User: Which surface of the target does this binder cover? The target is a 5'-deoxynucleotidase from unclassified Planctomycetota, and the minibinder has 66 residues.

Target: MTTLDRLLTLLALDSLPRTGWLQAGVPAPESVAAHSLGVALVAIATADRVAPPLDVDRCVALCIVHDAPEALLGDMPRAASRLLPEGAKRAAEKGAAVELLGSAERVAAQRWAEYAQGVTREARFARACDKLHLGLRALGYARAGLGELTDFSRGVDELDCGEFEPLEQLRAELSAALRERLDRR

Starting binder: GIKIRRAAQLLRLHAEQSAFAERQAPKYYPGFDAEDRRRLRKQLRAQRRQVVRQARKLLREEAAEQ

Predicted structure:
Amino acid sequence: MTTLDRLLTLLALDSLPRTGWLQAGVPAPESVAAHSLGVALVAIATADRVAPPLDVDRCVALCIVHDAPEALLGDMPRAASRLLPEGAKRAAEKGAAVELLGSAERVAAQRWAEYAQGVTREARFARACDKLHLGLRALGYARAGLGELTDFSRGVDELDCGEFEPLEQLRAELSAALRERLDRR
Amino acid sequence: GIKIRRAAQLLRLHAEQSAFAERQAPKYYPGFDAEDRRRLRKQLRAQRRQVVRQARKLLREEAAEQ
């Protein structure tokens, strides 16, 4: 598969709506591509304030590629994926990642694998940004009067960002704003 | 009205995602067999029930506004 073929296939990320928003009743939700950009924006807005220092560019690259396999697999929400064997989804994602991002020596493949393993500080940071972006988008939809968003607000409340103080500050602000907007008292 | 269009969007987008998932899963899931297909269809039906509930809610709201 040529680089052009891979990039043409990755354009599908822009056409794939995030499934969780459809299930919450948001009728024209963000695409997987828009989500990935949103996650990267959370990362670049916060990563330089983390101590000890993170590799900011690496964090951004992890965010950009983390959902690339969905160009071939589609966006399968966490609840739905529990009915398939646990190893099957991971194997499918690895196969799609190789097809889309190339062999293991390519930087894009390495960043995807690093994100998927979730072991490095940069990977843990990027994964936290992914979850916080979900809350950020939910707040945007809540302010627009779209969807049933209580599960997303609860997710923000339960999220532990304590390893990364700038993310924990953002999480607390999102939690308060979502509670106020959704009247969860 | 707009809520009728939003309900139609929910149903259409979910149907397209379901068809895509069913087409792609056999290509990428190792050893994908008849049992895996039944499990995937069960997952997609559960998702569809959720989406249908949301679409029906929008239609009820549209009717109440008239």
């Amino acid at each position: 598969m040529t680089t052009l073929d891979r990039l043409l296939t990755l354009l599908a990320l822009d056409s794939l709506p995030r499934t969780g928003w459809l299930q919450a009743g948001v009728p024209a939700p963000e695409s997987v591509a828009a989500h990935s950009l949103g996650v990267a924006l959370v990362a670049i807005a916060t990563a330089d304030r983390v101590a000890p220092p993170l590799d900011v560019d690496r964090c951004v690259a992890l965010c950009i590629v983390h959902d690339a396999p969905e160009a071939l697999l589609g966006d399968m929400p966490r609840a739905a994926s529990r009915l398939l064997p646990e190893g099957a989804k991971r194997a499918a994602e690895k196969g799609a990642a190789v097809e889309l991002l190339g062999s293991a020596e390519r930087v894009a493949a390495q960043r995807w694998a690093e994100y998927a393993q979730g072991v490095t500080r940069e990977a843990r940071f990027a994964r936290a940004c992914d979850k916080l972006h979900l809350g950020l988008r939910a707040l945007g939809y809540a302010r627009a009067g779209l969807g049933e968003l209580t599960d997303f607000s609860r997710g923000v409340d339960e999220l532990d960002c304590g390893e990364f103080e700038p993310l924990e500050q953002l999480r607390a602000e999102l939690s308060a704003a979502l509670r106020e907007r959704l009247d969860r008292r | 009205g707009i809520k009728i269009r939003r309900a139609a969007q929910l149903l259409r987008l979910h149907a397209e995602q379901s068809a895509f998932a069913e087409r792609q899963a056999p290509k990428y899931y190792p050893g994908f067999d008849a049992e895996d297909r039944r499990r995937l269809r069960k997952q997609l039906r559960a998702q569809r029930r959720q989406v249908v509930r949301q679409a029906r809610k929008l239609l009820r709201e549209e009717a109440a506004e008239q």

Advisor: The binder's two helices and connecting loop cover target residues 16 to 27 and 72 to 99 in patches, reaching Glu148 at one edge. All structures and outcomes here are computed, with nothing measured in an assay. Each design is compared with the template, meaning the best design so far.

User: What is the expected outcome of glutamate in place of the binder's Gln54?

Advisor: Probably greatly diminished binding. Gln54, in the second helix, rests against the target's Ala24 and Gly25 and hydrogen-bonds to Glu148. The variant has no reliable pose, plausibly because glutamate brings a negative charge up against another. Gln54 stays.

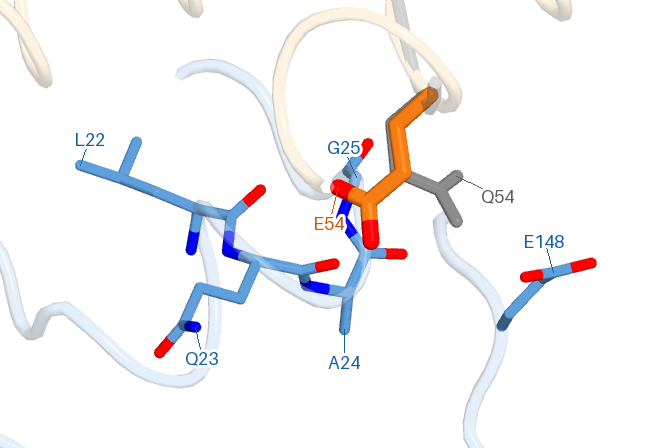
Glutamate (orange) in place of Gln54 (gray), overlaid on the template's pose, with target Ala24, Gly25 and Glu148 in blue. Only one of the repeated predictions is pictured each time, with dashes for its possible hydrogen bonds; the text follows the consensus of the predictions, so the two can differ.

User: Is the design with phenylalanine in place of Leu40 worse at binding than the template?

Advisor: No, it is predicted to be far better, and becomes the template. Leu40, in the second helix, only grazes the target's Met76, whereas the ring packs against it. Binder Tyr28 and Arg39 also gain contacts with target Ala96 and Leu83, respectively. Fuller nonpolar packing may be what helps in this setting.

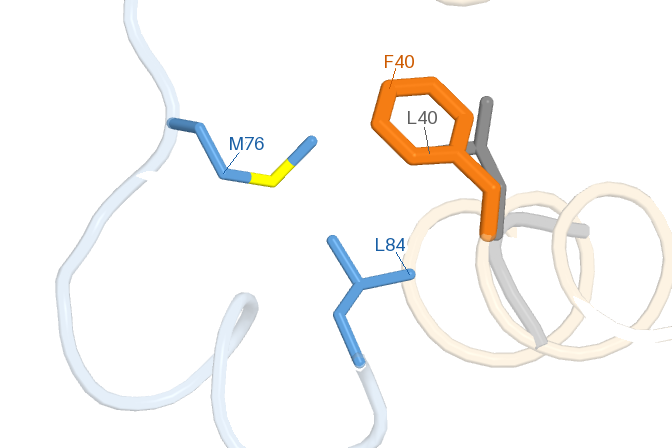
Phenylalanine in place of Leu40, with target Met76 and Leu84.

User: How does methionine in place of Gln24 change affinity?

Advisor: It is predicted to lower it sharply, so Gln24 stays. This first-helix glutamine hydrogen-bonds to the backbone of target Leu72. Methionine has similar reach but lacks the amide for that bond, which may be why no dependable binding pose emerges.

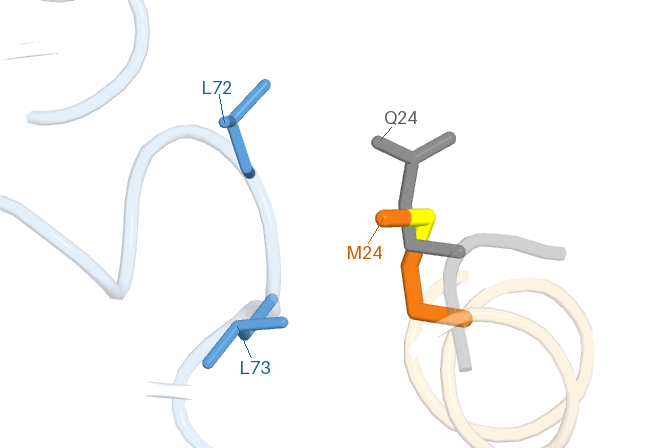
Methionine in place of Gln24, with target Leu72 and Leu73.

User: Is the interaction likely to be reinforced by valine in place of Tyr29 together with leucine in place of Phe40?

Advisor: No, it is likely badly undermined, and neither change is kept. Tyr29, in the binder's loop, lies against target Leu84, Ala88, Lys89 and Ala92, a spread that valine is probably too short to span. Losing Phe40 may contribute too. Still, this design cannot be placed confidently and differs from the start only at position 29, suggesting that the tyrosine matters.

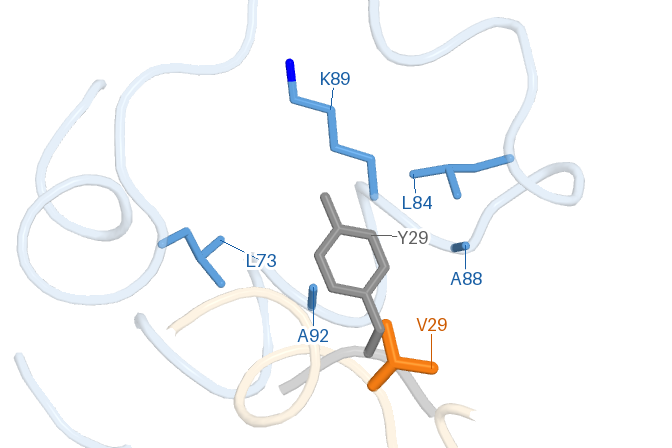
Valine in place of Tyr29, overlaid on the template's pose, with target Leu84, Ala88, Lys89 and Ala92.

User: What should I expect from phenylalanine in place of Gln9?

Advisor: Much weaker predicted binding, so Gln9 stays. It sits in the first helix and only brushes the target's Pro27 and Ala28, yet the variant has no trustworthy pose. Those light contacts do not explain so large a loss.

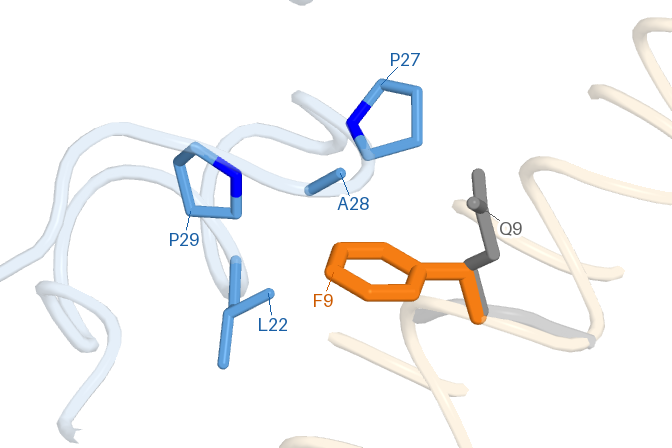
Phenylalanine in place of Gln9, overlaid on the template's pose, with target Pro27 and Ala28.

User: Does glycine in place of Gln43 make a worse binder than the template?

Advisor: No, it is predicted to bind better, and is carried forward. Gln43, in the second helix, touches target Ala80 and Leu83 and hydrogen-bonds to the Ala80 backbone. Glycine hardly reaches them, but binder Leu44 now meets target Pro77 and Ala80, and binder Phe32 meets target Leu84. Removing a long side chain may let its neighbors settle closer, outweighing glycine's usual cost to a helix.

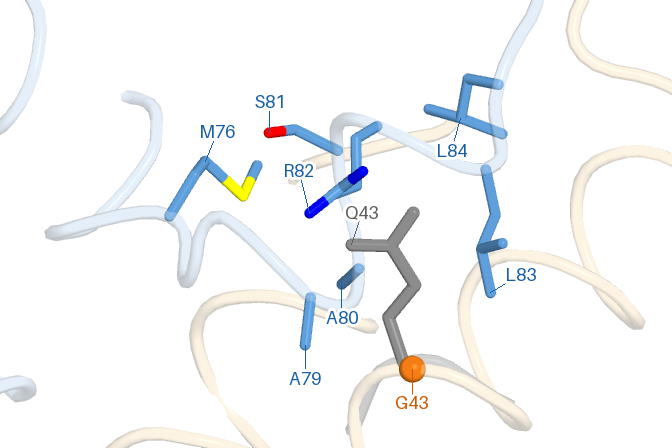
Glycine in place of Gln43, with target Ala79, Ala80 and Leu83.

User: What does valine in place of Gln50 do to affinity?

Advisor: It is expected to leave it about unchanged. In the second helix, valine packs against target Gln23, which the glutamine only skims. Hydrogen bonds shift at binder Gln17 and Gln54 without a clear net benefit, so Gln50 stays.

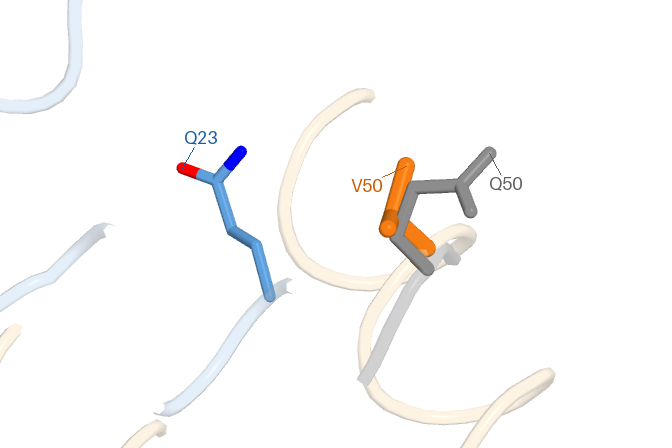
Valine in place of Gln50, with target Gln23.

User: Is isoleucine in place of Lys42 likely to reinforce the interaction?

Advisor: No, it is likely left as is. Both side chains lean on target Leu83 from the second helix, so lysine's hydrocarbon stem seems to serve as well as isoleucine. The template keeps Lys42.

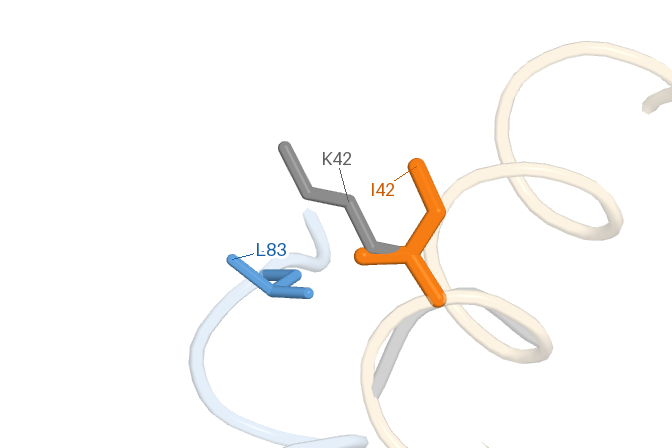
Isoleucine in place of Lys42, with target Leu83.

User: What is the expected outcome of histidine in place of Phe20 plus methionine in place of Ala25?

Advisor: Probably diminished binding, so both first-helix changes are dropped. Phe20 covers target Leu16, Leu72, Leu73 and Gly74, a patch the more polar histidine scarcely touches. Ala25 grazes target Met76, while methionine finds no lasting partner. Binder Gln24 also loses its hold on target Leu72, and a new salt bridge from binder Lys27 to target Glu99 apparently cannot compensate. Either change could be responsible.

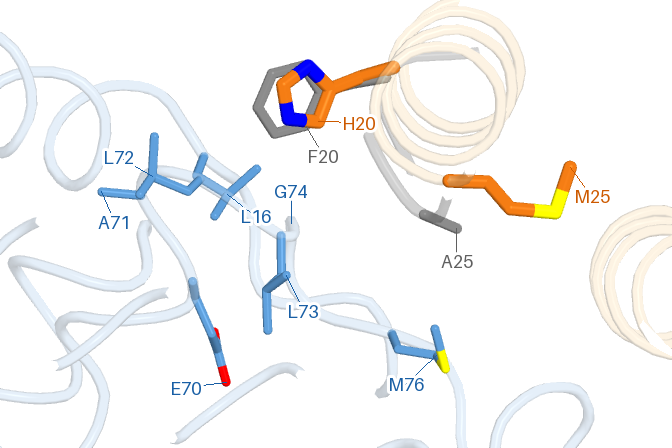
Histidine in place of Phe20 and methionine in place of Ala25, with target Leu16, Leu72, Leu73 and Met76.

User: Is the design with serine in place of Gln47 worse than the template?

Advisor: No, its predicted binding is better, and it becomes the template. Gln47, in the second helix, rests on target Gln23 and Pro77. Serine keeps the proline contact and hydrogen-bonds to Gln23, so a short polar group may fit better here. Binder Gln17 also switches its hydrogen bonding from target Asp75 to Pro17 and Thr19.

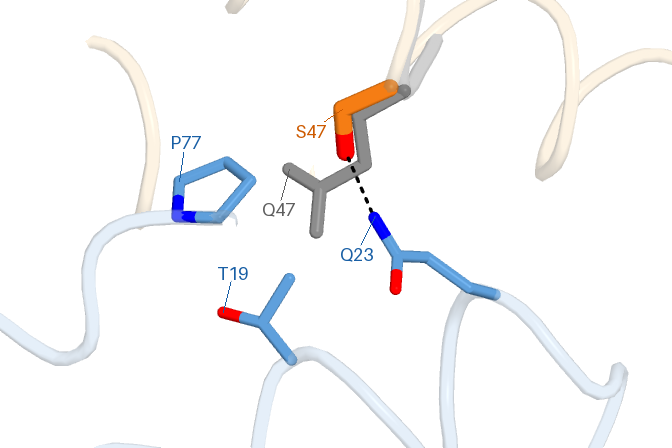
Serine in place of Gln47, with target Thr19, Gln23 and Pro77.

User: How does leucine in place of Phe40 change affinity on this template?

Advisor: It is predicted to make little difference, so Phe40 stays. The ring touches target Met76, Ala80 and Leu84, while leucine keeps only Met76. Phenylalanine's earlier advantage seems to depend on context, perhaps fading once positions 43 and 47 are smaller.

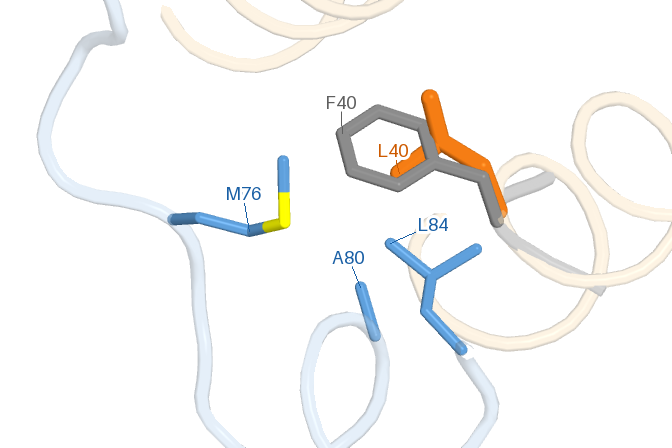
Leucine in place of Phe40, with target Met76, Ala80 and Leu84.

User: Is the interaction likely to be reinforced by lysine in place of Gln17 and methionine in place of Gly43?

Advisor: No, it is likely undermined, and neither is kept. Lysine, in the first helix, retains the hydrogen bond to target Thr19 but trades the backbone of Pro17 for that of Asp75. Methionine adds packing on target Met76, Pro77, Ala80 and Leu83, while binder Phe20, Tyr29 and Asp36 lose some of theirs. Added bulk may disturb the fit, but the two effects cannot be separated.

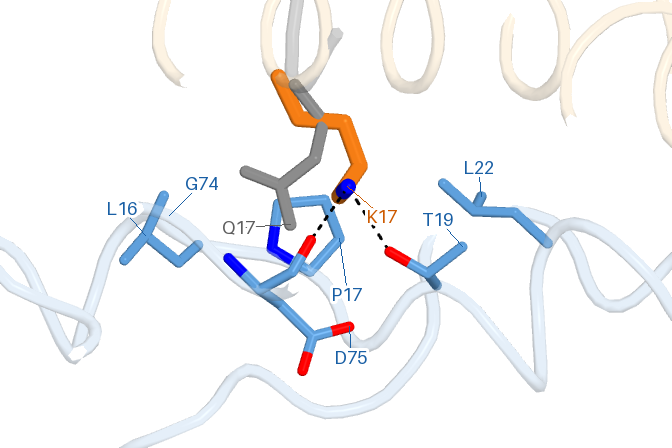
Lysine in place of Gln17, with target Pro17, Thr19 and Asp75.

User: What outcome is expected from isoleucine in place of Ala21 with leucine in place of Phe40?

Advisor: Probably improved binding, and both enter the template. Ala21, in the first helix, barely reaches target Leu73, whereas isoleucine packs against Gly74 and Met76. Binder Leu40 also touches that methionine. Since leucine alone makes little difference on the same template, the gain probably comes from Ile21 filling spare room.

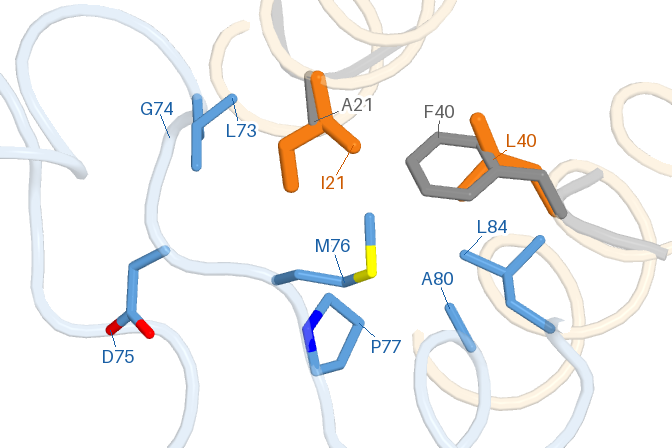
Isoleucine in place of Ala21 and leucine in place of Phe40, with target Gly74, Met76 and Leu84.

User: Is binding worse with leucine in place of Phe20 and valine in place of Gln50?

Advisor: No, the predictions are comparable, and the template stands. Of the ring's broad patch on the target, leucine retains only Gly74. Valine still touches target Gln23 but loses the hydrogen bond Gln50 now makes there, while binder Gln54 gains one to that residue's backbone. An aromatic ring at position 20 appears dispensable, at least in this pairing.

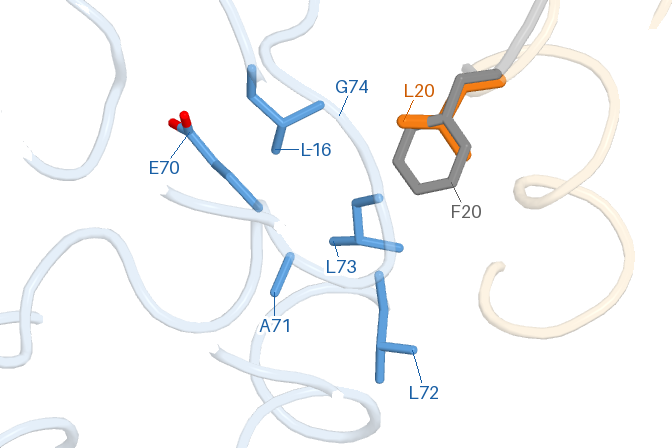
Leucine in place of Phe20, with target Leu16, Leu72, Leu73 and Gly74.

User: How does valine in place of Gly43 affect affinity?

Advisor: Predicted affinity is about the same, so Gly43 stays. Valine adds packing against target Pro77, Ala79, Ala80, Leu83 and Leu84, but binder Tyr29, Asp36 and Arg39 give up contacts. The gains and losses may cancel.

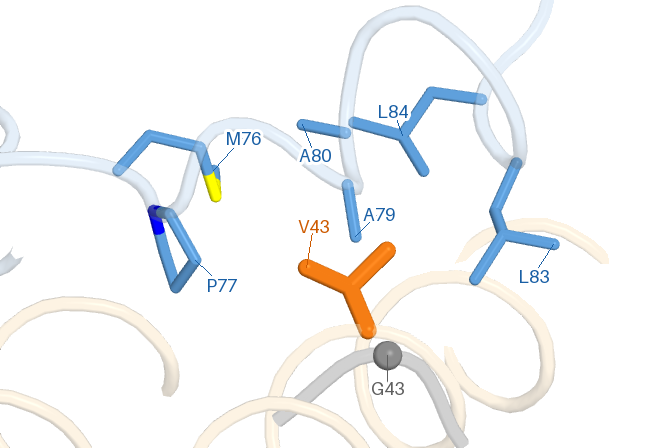
Valine in place of Gly43, with target Pro77, Ala80 and Leu83.

User: Which design is best overall?

Advisor: The one with isoleucine in place of Ala21, glycine in place of Gln43 and serine in place of Gln47, with position 40 back at leucine. It is predicted to bind far better than the start, with a confidently modelled interface.

Final binder: GIKIRRAAQLLRLHAEQSAFIERQAPKYYPGFDAEDRRRLRKGLRASRRQVVRQARKLLREEAAEQ

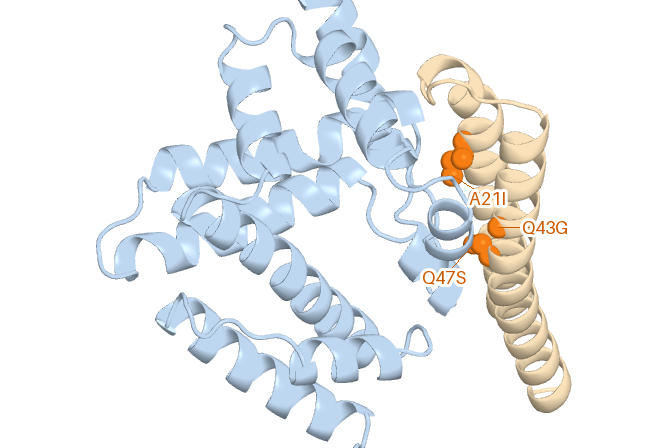
The final complex, with the target pale blue, the binder pale orange and side chains that differ from the start as orange spheres.

User: What does this target want from a binder?

Advisor: The predictions favor nonpolar packing around target Met76, supplied by binder Ile21, Tyr29 and either leucine or phenylalanine at 40, depending on context. They also favor well-placed hydrogen bonds: binder Gln24 to the target's Leu72 backbone, Ser47 to target Gln23 and Gln54 to target Glu148. On the binder, position 43 suits glycine or compact valine, position 20 seems to accept phenylalanine or leucine, and 42 and 50 tolerate branched nonpolar side chains.

They disfavor an acid at 54, methionine at 24, phenylalanine at 9 and probably a small side chain at 29. Histidine at 20 with methionine at 25, and lysine at 17 with methionine at 43, are disfavored as pairs.